Designing a minibinder against a Halorhodospira FlgN family protein

A phenylalanine set among leucines is the landmark of the site on our target, a FlgN family protein from Halorhodospira. A second helical stretch extends this hydrophobic surface, and arginines and aspartates lie along it. The binder is a miniprotein of 71 residues.

Target sequence: MTPAEHDRSGHPPRQPLDTELAQRLAVRVERCQVRAGELAETLELEARRLIDRELDGFDEILRHKAAQVEALEEAEQQLRRVLTEAGYPAGTAGVRAMLRTAPESLRTAWGELEQLLRTIQARNEANGRLIHRNLDHTRRLLDLATGAHQRTDELTYGTHGGYTTSDRSRRITQA

Starting binder: MSKAVIEGFEEFKVKNTKLGLLVKAKYNGENLFLYLIDNKDKDSEEYKEFKKKQEEVVELLLKIFEEKEKS

The two are predicted to dock like this:
């Protein structure tokens, strides 16, 4: 749309998204989908371990999760770079402007990516709740198993300044 | 803490990870599993409270297994 032309005939027709740009965006969207799918799968494995209270292999799951978050962030950054280099504004406004003229296939792929990202966020939040439940369960069990012992003990354990090696060393030297 | 309570605890395992500390124990056949998030996460009051609760639980477990080694 140019300012000189719209006064006489209404809105000019929208230009289709450039074919080469649409193809580059489709490639980047697909890469994001792959990375997001990997992370979504790892989040499900994480949930299963939290439910089963299984430590073996959990550190490997966390290592994969961290790497997959970084890979997804990199893929998302590359997708955003294609948009900004093509002249679209940053953020939601740029995406919306691009999608108005995008081929239907790109619009569909973009919607699928957005849904997958929402699933990842929901899964991650649910896993956070499982972590909290495991902590609460453990605390209640410990209180039941040791509650009378704590009430009668004049000695308090120190502040939580450390489950680290140095805190344990300080406790030993004081004894 | 009674000897019966201390004797009920077993299989204490701690693993340091890049994202935090993993702690496992067992009490009378029931698994206890904790994931302690590292300090580099959120500044929110919710995360600070969660972290404090985690640290308190780990201190209790450490005390129990220290007493177990003495007996």

All structures and binding effects here are model predictions, so experiments could tell a different story.

At the start, the binder's third strand places Phe33 and Tyr35 against that landmark, target Phe58, while its second helix lies along target Leu135, Arg139 and Leu142. Each round applies mutations to the current lead, the best binder so far, and they are kept only if the variant ranks higher.

Round 1 puts F12L, Y27F and S44D on the binder: predicted binding goes up, and the variant becomes the current lead. Position 27, in the second strand, rests on target Leu141 with or without its hydroxyl, while loop positions 12 and 44 have no lasting contact in either design. The binder shifts, bringing its Phe9 onto target Leu141 and its Ser2 into a backbone hydrogen bond with target Ala145. Phenylalanine may suit a leucine neighbour better, but we cannot separate the three effects.

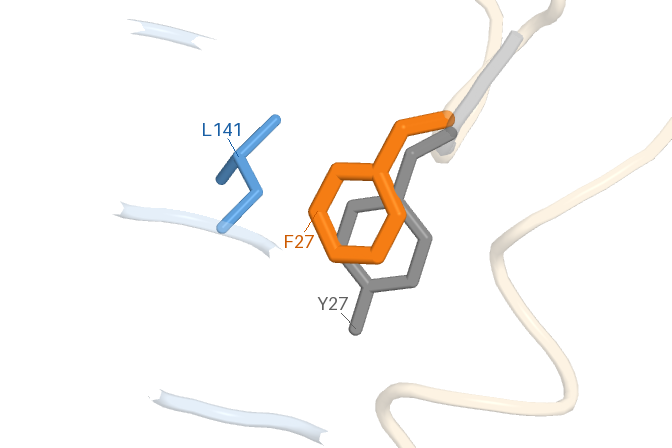
Y27F beside target Leu141, with the old binder laid onto the new pose; the old side chain is gray, the new one orange and target residues blue. In every panel, a dashed line is a polar contact in that particular model; only those that persist from model to model count as bonds in the text.

Round 2 brings K13Y, E30L and L32A. Predicted affinity worsens sharply. Position 13, in the first strand, still meets target Leu55 but loses its salt bridge to Asp56. In the third strand, Leu30 cannot replace the glutamate's bonds to target Arg53 and His137, and Ala32 touches target Thr138 instead of Leu141. The binder also shifts. Losing charge pairs and hydrophobic bulk together plausibly explains the drop.

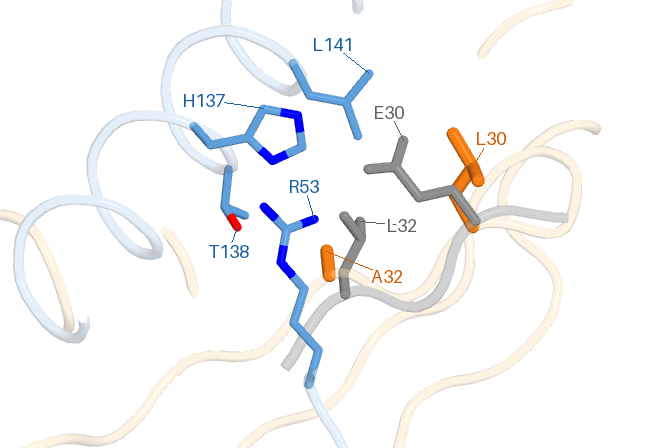
L32A and E30L with target Arg53, His137, Thr138 and Leu141.

In round 3, the Q54L variant is expected to lose affinity. Gln54, in the binder's second helix, only grazes target Leu135, whereas leucine sits against it. That looks favorable, as do new contacts from binder Leu19 and Tyr35, although binder Lys24 loses its salt bridge to target Glu54. The contacts do not readily explain this result.

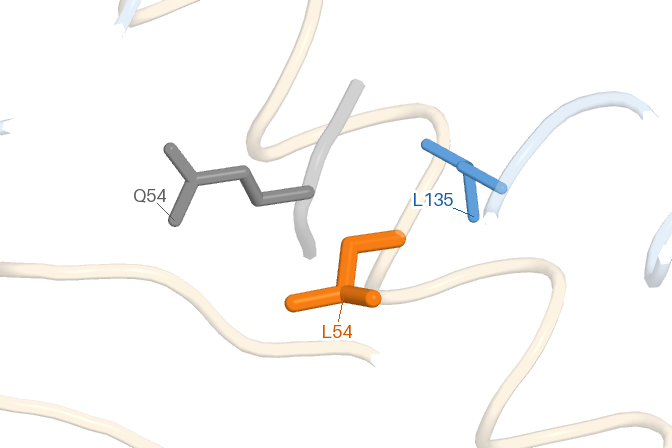
Q54L beside target Leu135.

In round 4, F33D and Q54E are predicted to render the binder far less potent than the current lead. The variant cannot be placed reliably, so only the old contacts can guide us. Binder Gln54 is marginal, but Phe33 nestles among target Leu50, Arg53, Leu55 and Phe58. Putting a short acid into that largely hydrophobic pocket is the likelier cause, though it is not tested alone.

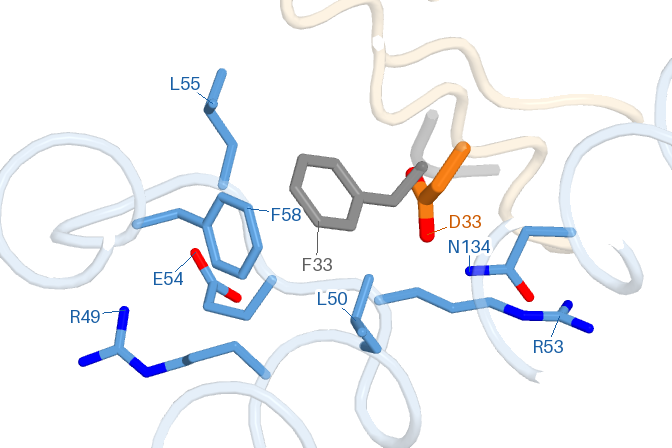
F33D, with the variant laid onto the earlier pose, among target residues including Leu50, Arg53, Leu55 and Phe58.

In round 5, M1E, L22A and L61A probably leave the binder holding much less tightly, by the model's estimate, and again no trustworthy arrangement emerges. In the current lead, Met1 touches target Ala145 and Thr146, second-strand Leu22 covers target Leu55, Phe58 and Asp59, and second-helix Leu61 meets target Leu142. The alanines presumably leave gaps against both halves of the site.

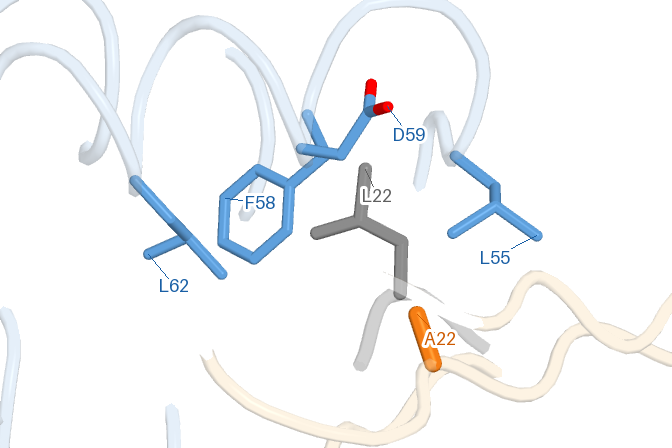
L22A with target Leu55, Phe58, Asp59 and Leu62.

In round 6, the K24Q variant shows better predicted binding and becomes the current lead. This second-strand residue stays against target Leu55 but trades a salt bridge with target Glu54 for a hydrogen bond to the backbone of Arg53. Exposed salt bridges often contribute little because water competes for both charges, so a neutral amide meeting a fixed backbone group may be the better fit.

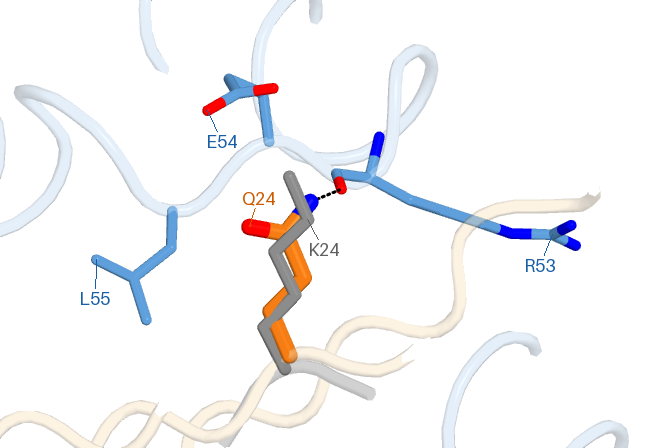
K24Q with target Arg53, Glu54 and Leu55.

Round 7 puts K53Y and V57L on the binder's second helix: computed binding falls far below the current lead. Lys53 lies on target Leu135 and pairs with Asp136, whereas tyrosine hydrogen-bonds to that aspartate and leans on target Arg139. Leucine at 57 keeps target Leu135 and Arg139 but exchanges Thr138 for Leu142. Contacts remain plentiful, so the trouble may be excess bulk between the helices.

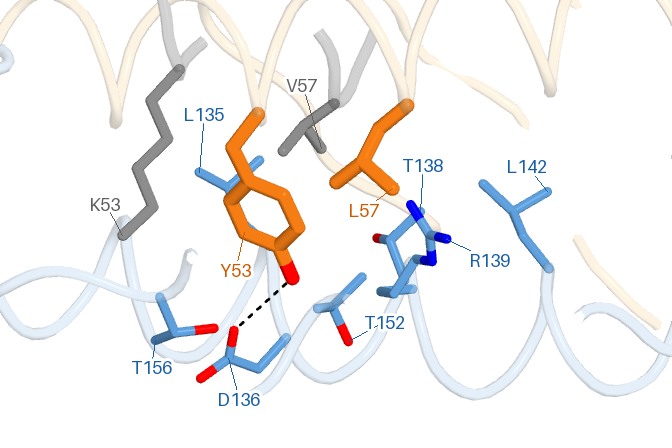
V57L and K53Y near target Leu135, Asp136, Thr138, Arg139 and Leu142.

Round 8 brings D38N and V57A. Predicted affinity improves, and both are carried forward. Loop position 38 has no lasting target contact before or after. Ala57 retains target Arg139 but gives up Leu135 and Thr138, while binder Lys53 loses its salt bridge and Leu19 gains target Ala66. A smaller side chain may let the binder settle more comfortably, but the contacts alone do not account for the gain.

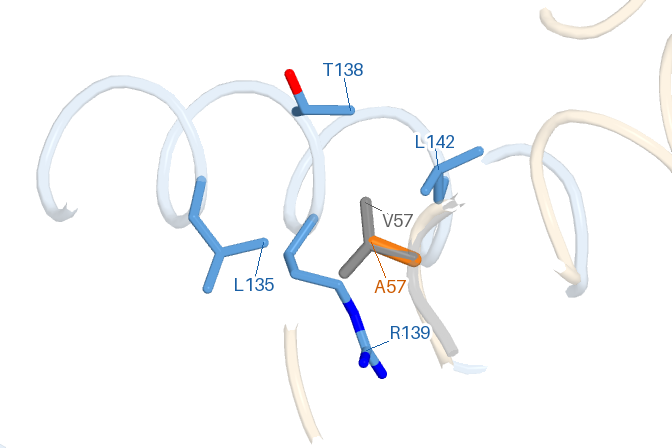
V57A with target Leu135, Thr138, Arg139 and Leu142.

In round 9, the variant with L22I, E30D and E46Y is expected to lose a great deal of affinity. Isoleucine at 22 keeps target Phe58 and Asp59 but lets go of Leu55. Aspartate at 30 loses the salt bridge to target Arg53. In the second helix, position 46 leaves target His160 and merely brushes His132. The first two mutations look conservative, yet altered branching and shorter reach could each matter.

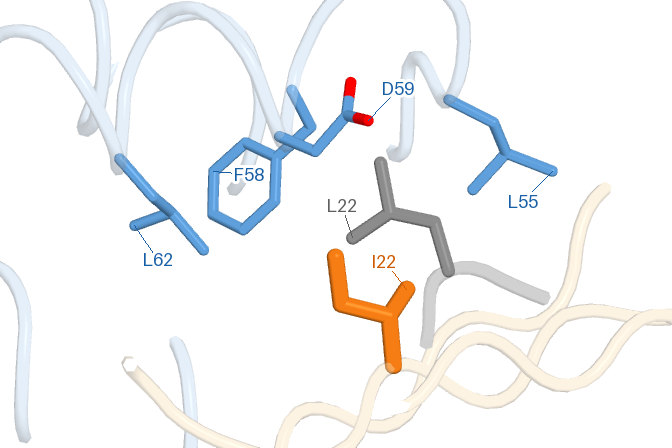
L22I with target Leu55, Phe58, Asp59 and Leu62.

In round 10, K18E, L19F and L60E are predicted to render the binder more potent, and the variant becomes the current lead. Loop residue Lys18 has no regular partner, whereas Glu18 forms a salt bridge with target Arg63. Next door, Phe19 offers a larger surface to the same target residues as leucine: Leu62, Arg63 and Ala66. In the second helix, Glu60 keeps the contact with target Leu142 and adds a salt bridge to Arg139. Matching arginines with acids is a plausible reason, though the credit belongs to the set.

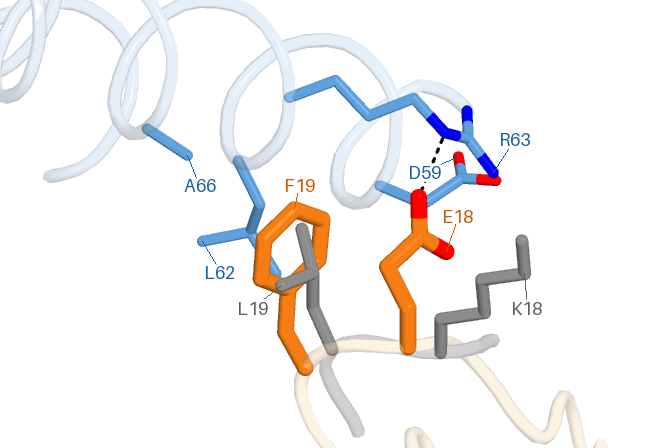
L19F and K18E with target Asp59, Leu62, Arg63 and Ala66.

In round 11, L32F and A57D probably leave the binder much less tightly bound, as modelled. Phe32 keeps target Leu141 and adds Thr138. Where Ala57 now only skims the surface, Asp57 meets target Leu142 and pairs with Arg139. Meanwhile, binder Phe9 and Leu34 lose target Leu142 and Leu135, respectively. Crowding by the ring, or the cost of partly burying a charge, may outweigh the additions.

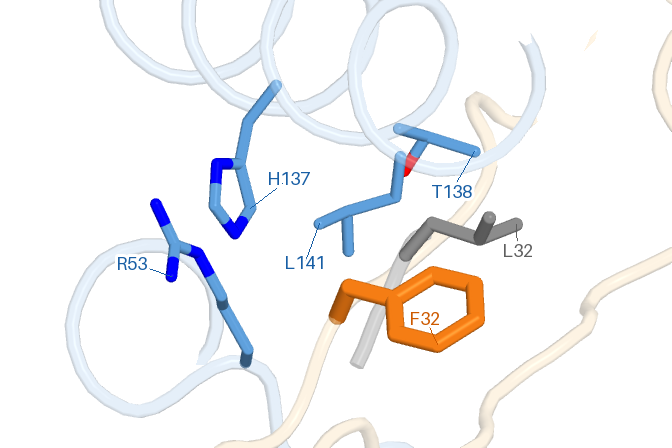
L32F with target Arg53, His137, Thr138 and Leu141.

In round 12, the variant with E18K, F27Y and F50K shows poorer predicted binding. The binder shifts, position 18 loses target Arg63, and position 27 moves from target Leu141 to Ala145. Second-helix Phe50 covers target Ile131, His132 and Leu135, while lysine there scarcely reaches the last of them. Both the lost charge pair and the lost aromatic cover could contribute.

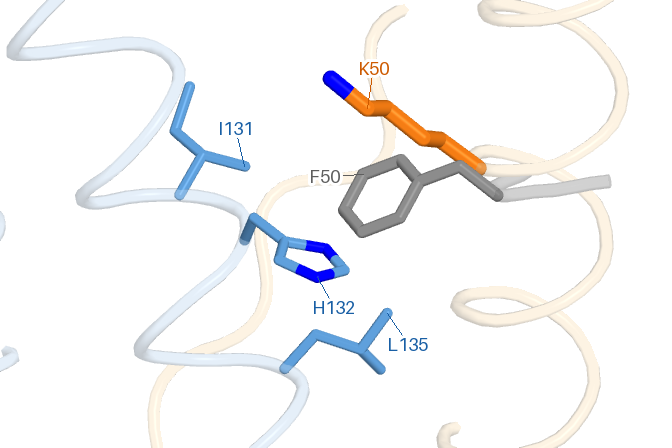
F50K with target Ile131, His132 and Leu135.

Round 13 puts F50T alone on the binder: modelled binding goes down against the current lead. Threonine keeps target His132 but loses Ile131 and Leu135. This isolates position 50 and suggests that its ring is valuable because it spans those hydrophobic side chains.

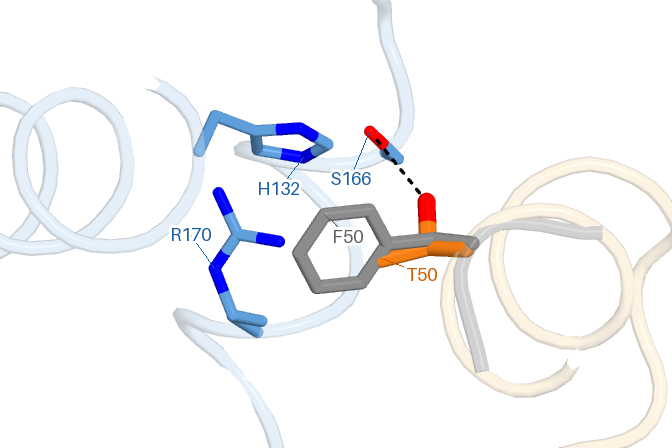
F50T with target His132, Ser166 and Arg170, the old binder laid onto the new pose.

Round 14 brings F27L, Y35V and A57V. Predicted affinity is roughly maintained, and the current lead stays. In a shifted pose, Leu27 keeps target Leu141 and adds Ala145, Val35 keeps target Phe58 and Ile131 but loses Leu62, and Val57 turns alanine's light touch into packing against target Leu135, Thr138 and Arg139. Either each hydrophobic swap is tolerated, or gains and losses cancel.

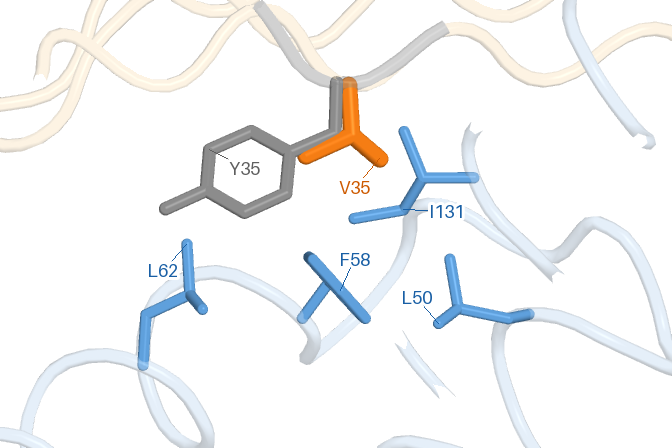
Y35V with target Leu50, Phe58, Leu62 and Ile131.

In round 15, the variant with E18D and Q54T is expected to lose affinity heavily. The shorter acid at 18 no longer holds target Arg63. Position 54 leaves target Leu135 for a hydrogen bond to Arg139, and in the shifted pose binder Glu60 loses its salt bridge to that arginine. The disappearance of the charge pairs gained in round 10 is a reasonable explanation.

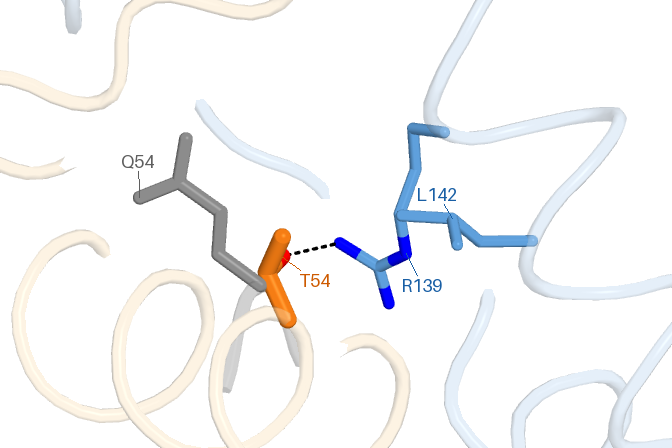
Q54T with target Arg139 and Leu142, the old binder laid onto the new pose.

In round 16, M1L and E18N are predicted to render the binder far less potent. Neither methionine nor leucine at position 1 engages the target consistently. Neutral Asn18 loses both the packing and the salt bridge with target Arg63, and the binder shifts. Suspicion falls on position 18, although it is never changed alone.

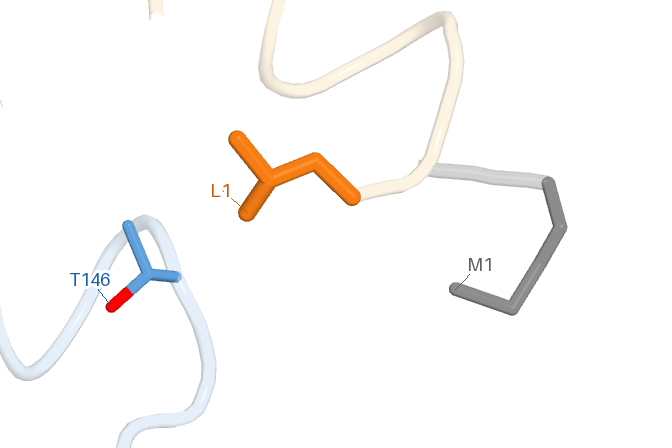
M1L and target Thr146, with the old binder laid onto the new pose.

The best design overall is the one from round 10, with far better predicted binding than the start. It carries F12L, K18E, L19F, K24Q, Y27F, D38N, S44D, V57A and L60E.

Final binder: MSKAVIEGFEELKVKNTEFGLLVQAKFNGENLFLYLINNKDKDDEEYKEFKKKQEEAVEELLKIFEEKEKS

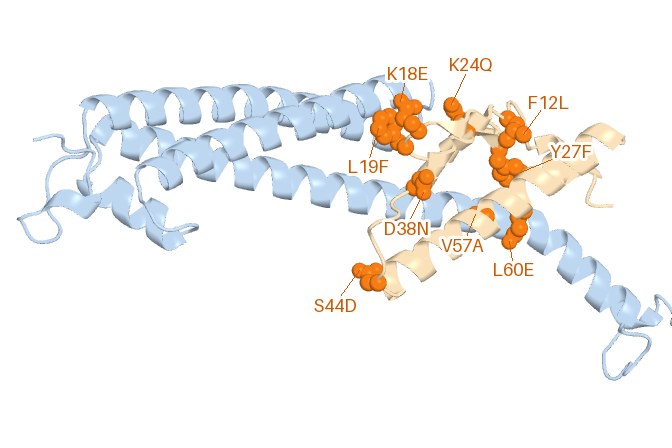
The final complex, with the target pale blue, the binder pale orange and side chains that differ from the start as orange spheres.

For this target, the predictions favor a hydrophobic centre. Binder Leu22, Phe33 and Tyr35 gather around target Phe58, with binder Phe19 on nearby Leu62. Along the other helical stretch, binder Phe50 and Leu34 cover target Leu135, binder Phe27 and Leu32 meet target Leu141, and binder Phe9 and Leu61 meet target Leu142. The ring at 50 has direct support, while 27 and 35 accept smaller hydrophobic residues in one combination.

Around that centre, they favor polar side chains with enough reach: glutamine at 24 for the backbone of target Arg53, and glutamates at 18 for target Arg63, at 60 for target Arg139 and at 30 near target Arg53 and His137. Position 54 fares best as glutamine, and 57 as alanine or valine. With the caution that most mutations come in groups, the predictions argue against charges at 33, 50 or 57, added bulk at 32 or 57, trimming the interface leucines to alanine, and shortening the glutamates at 18 and 30.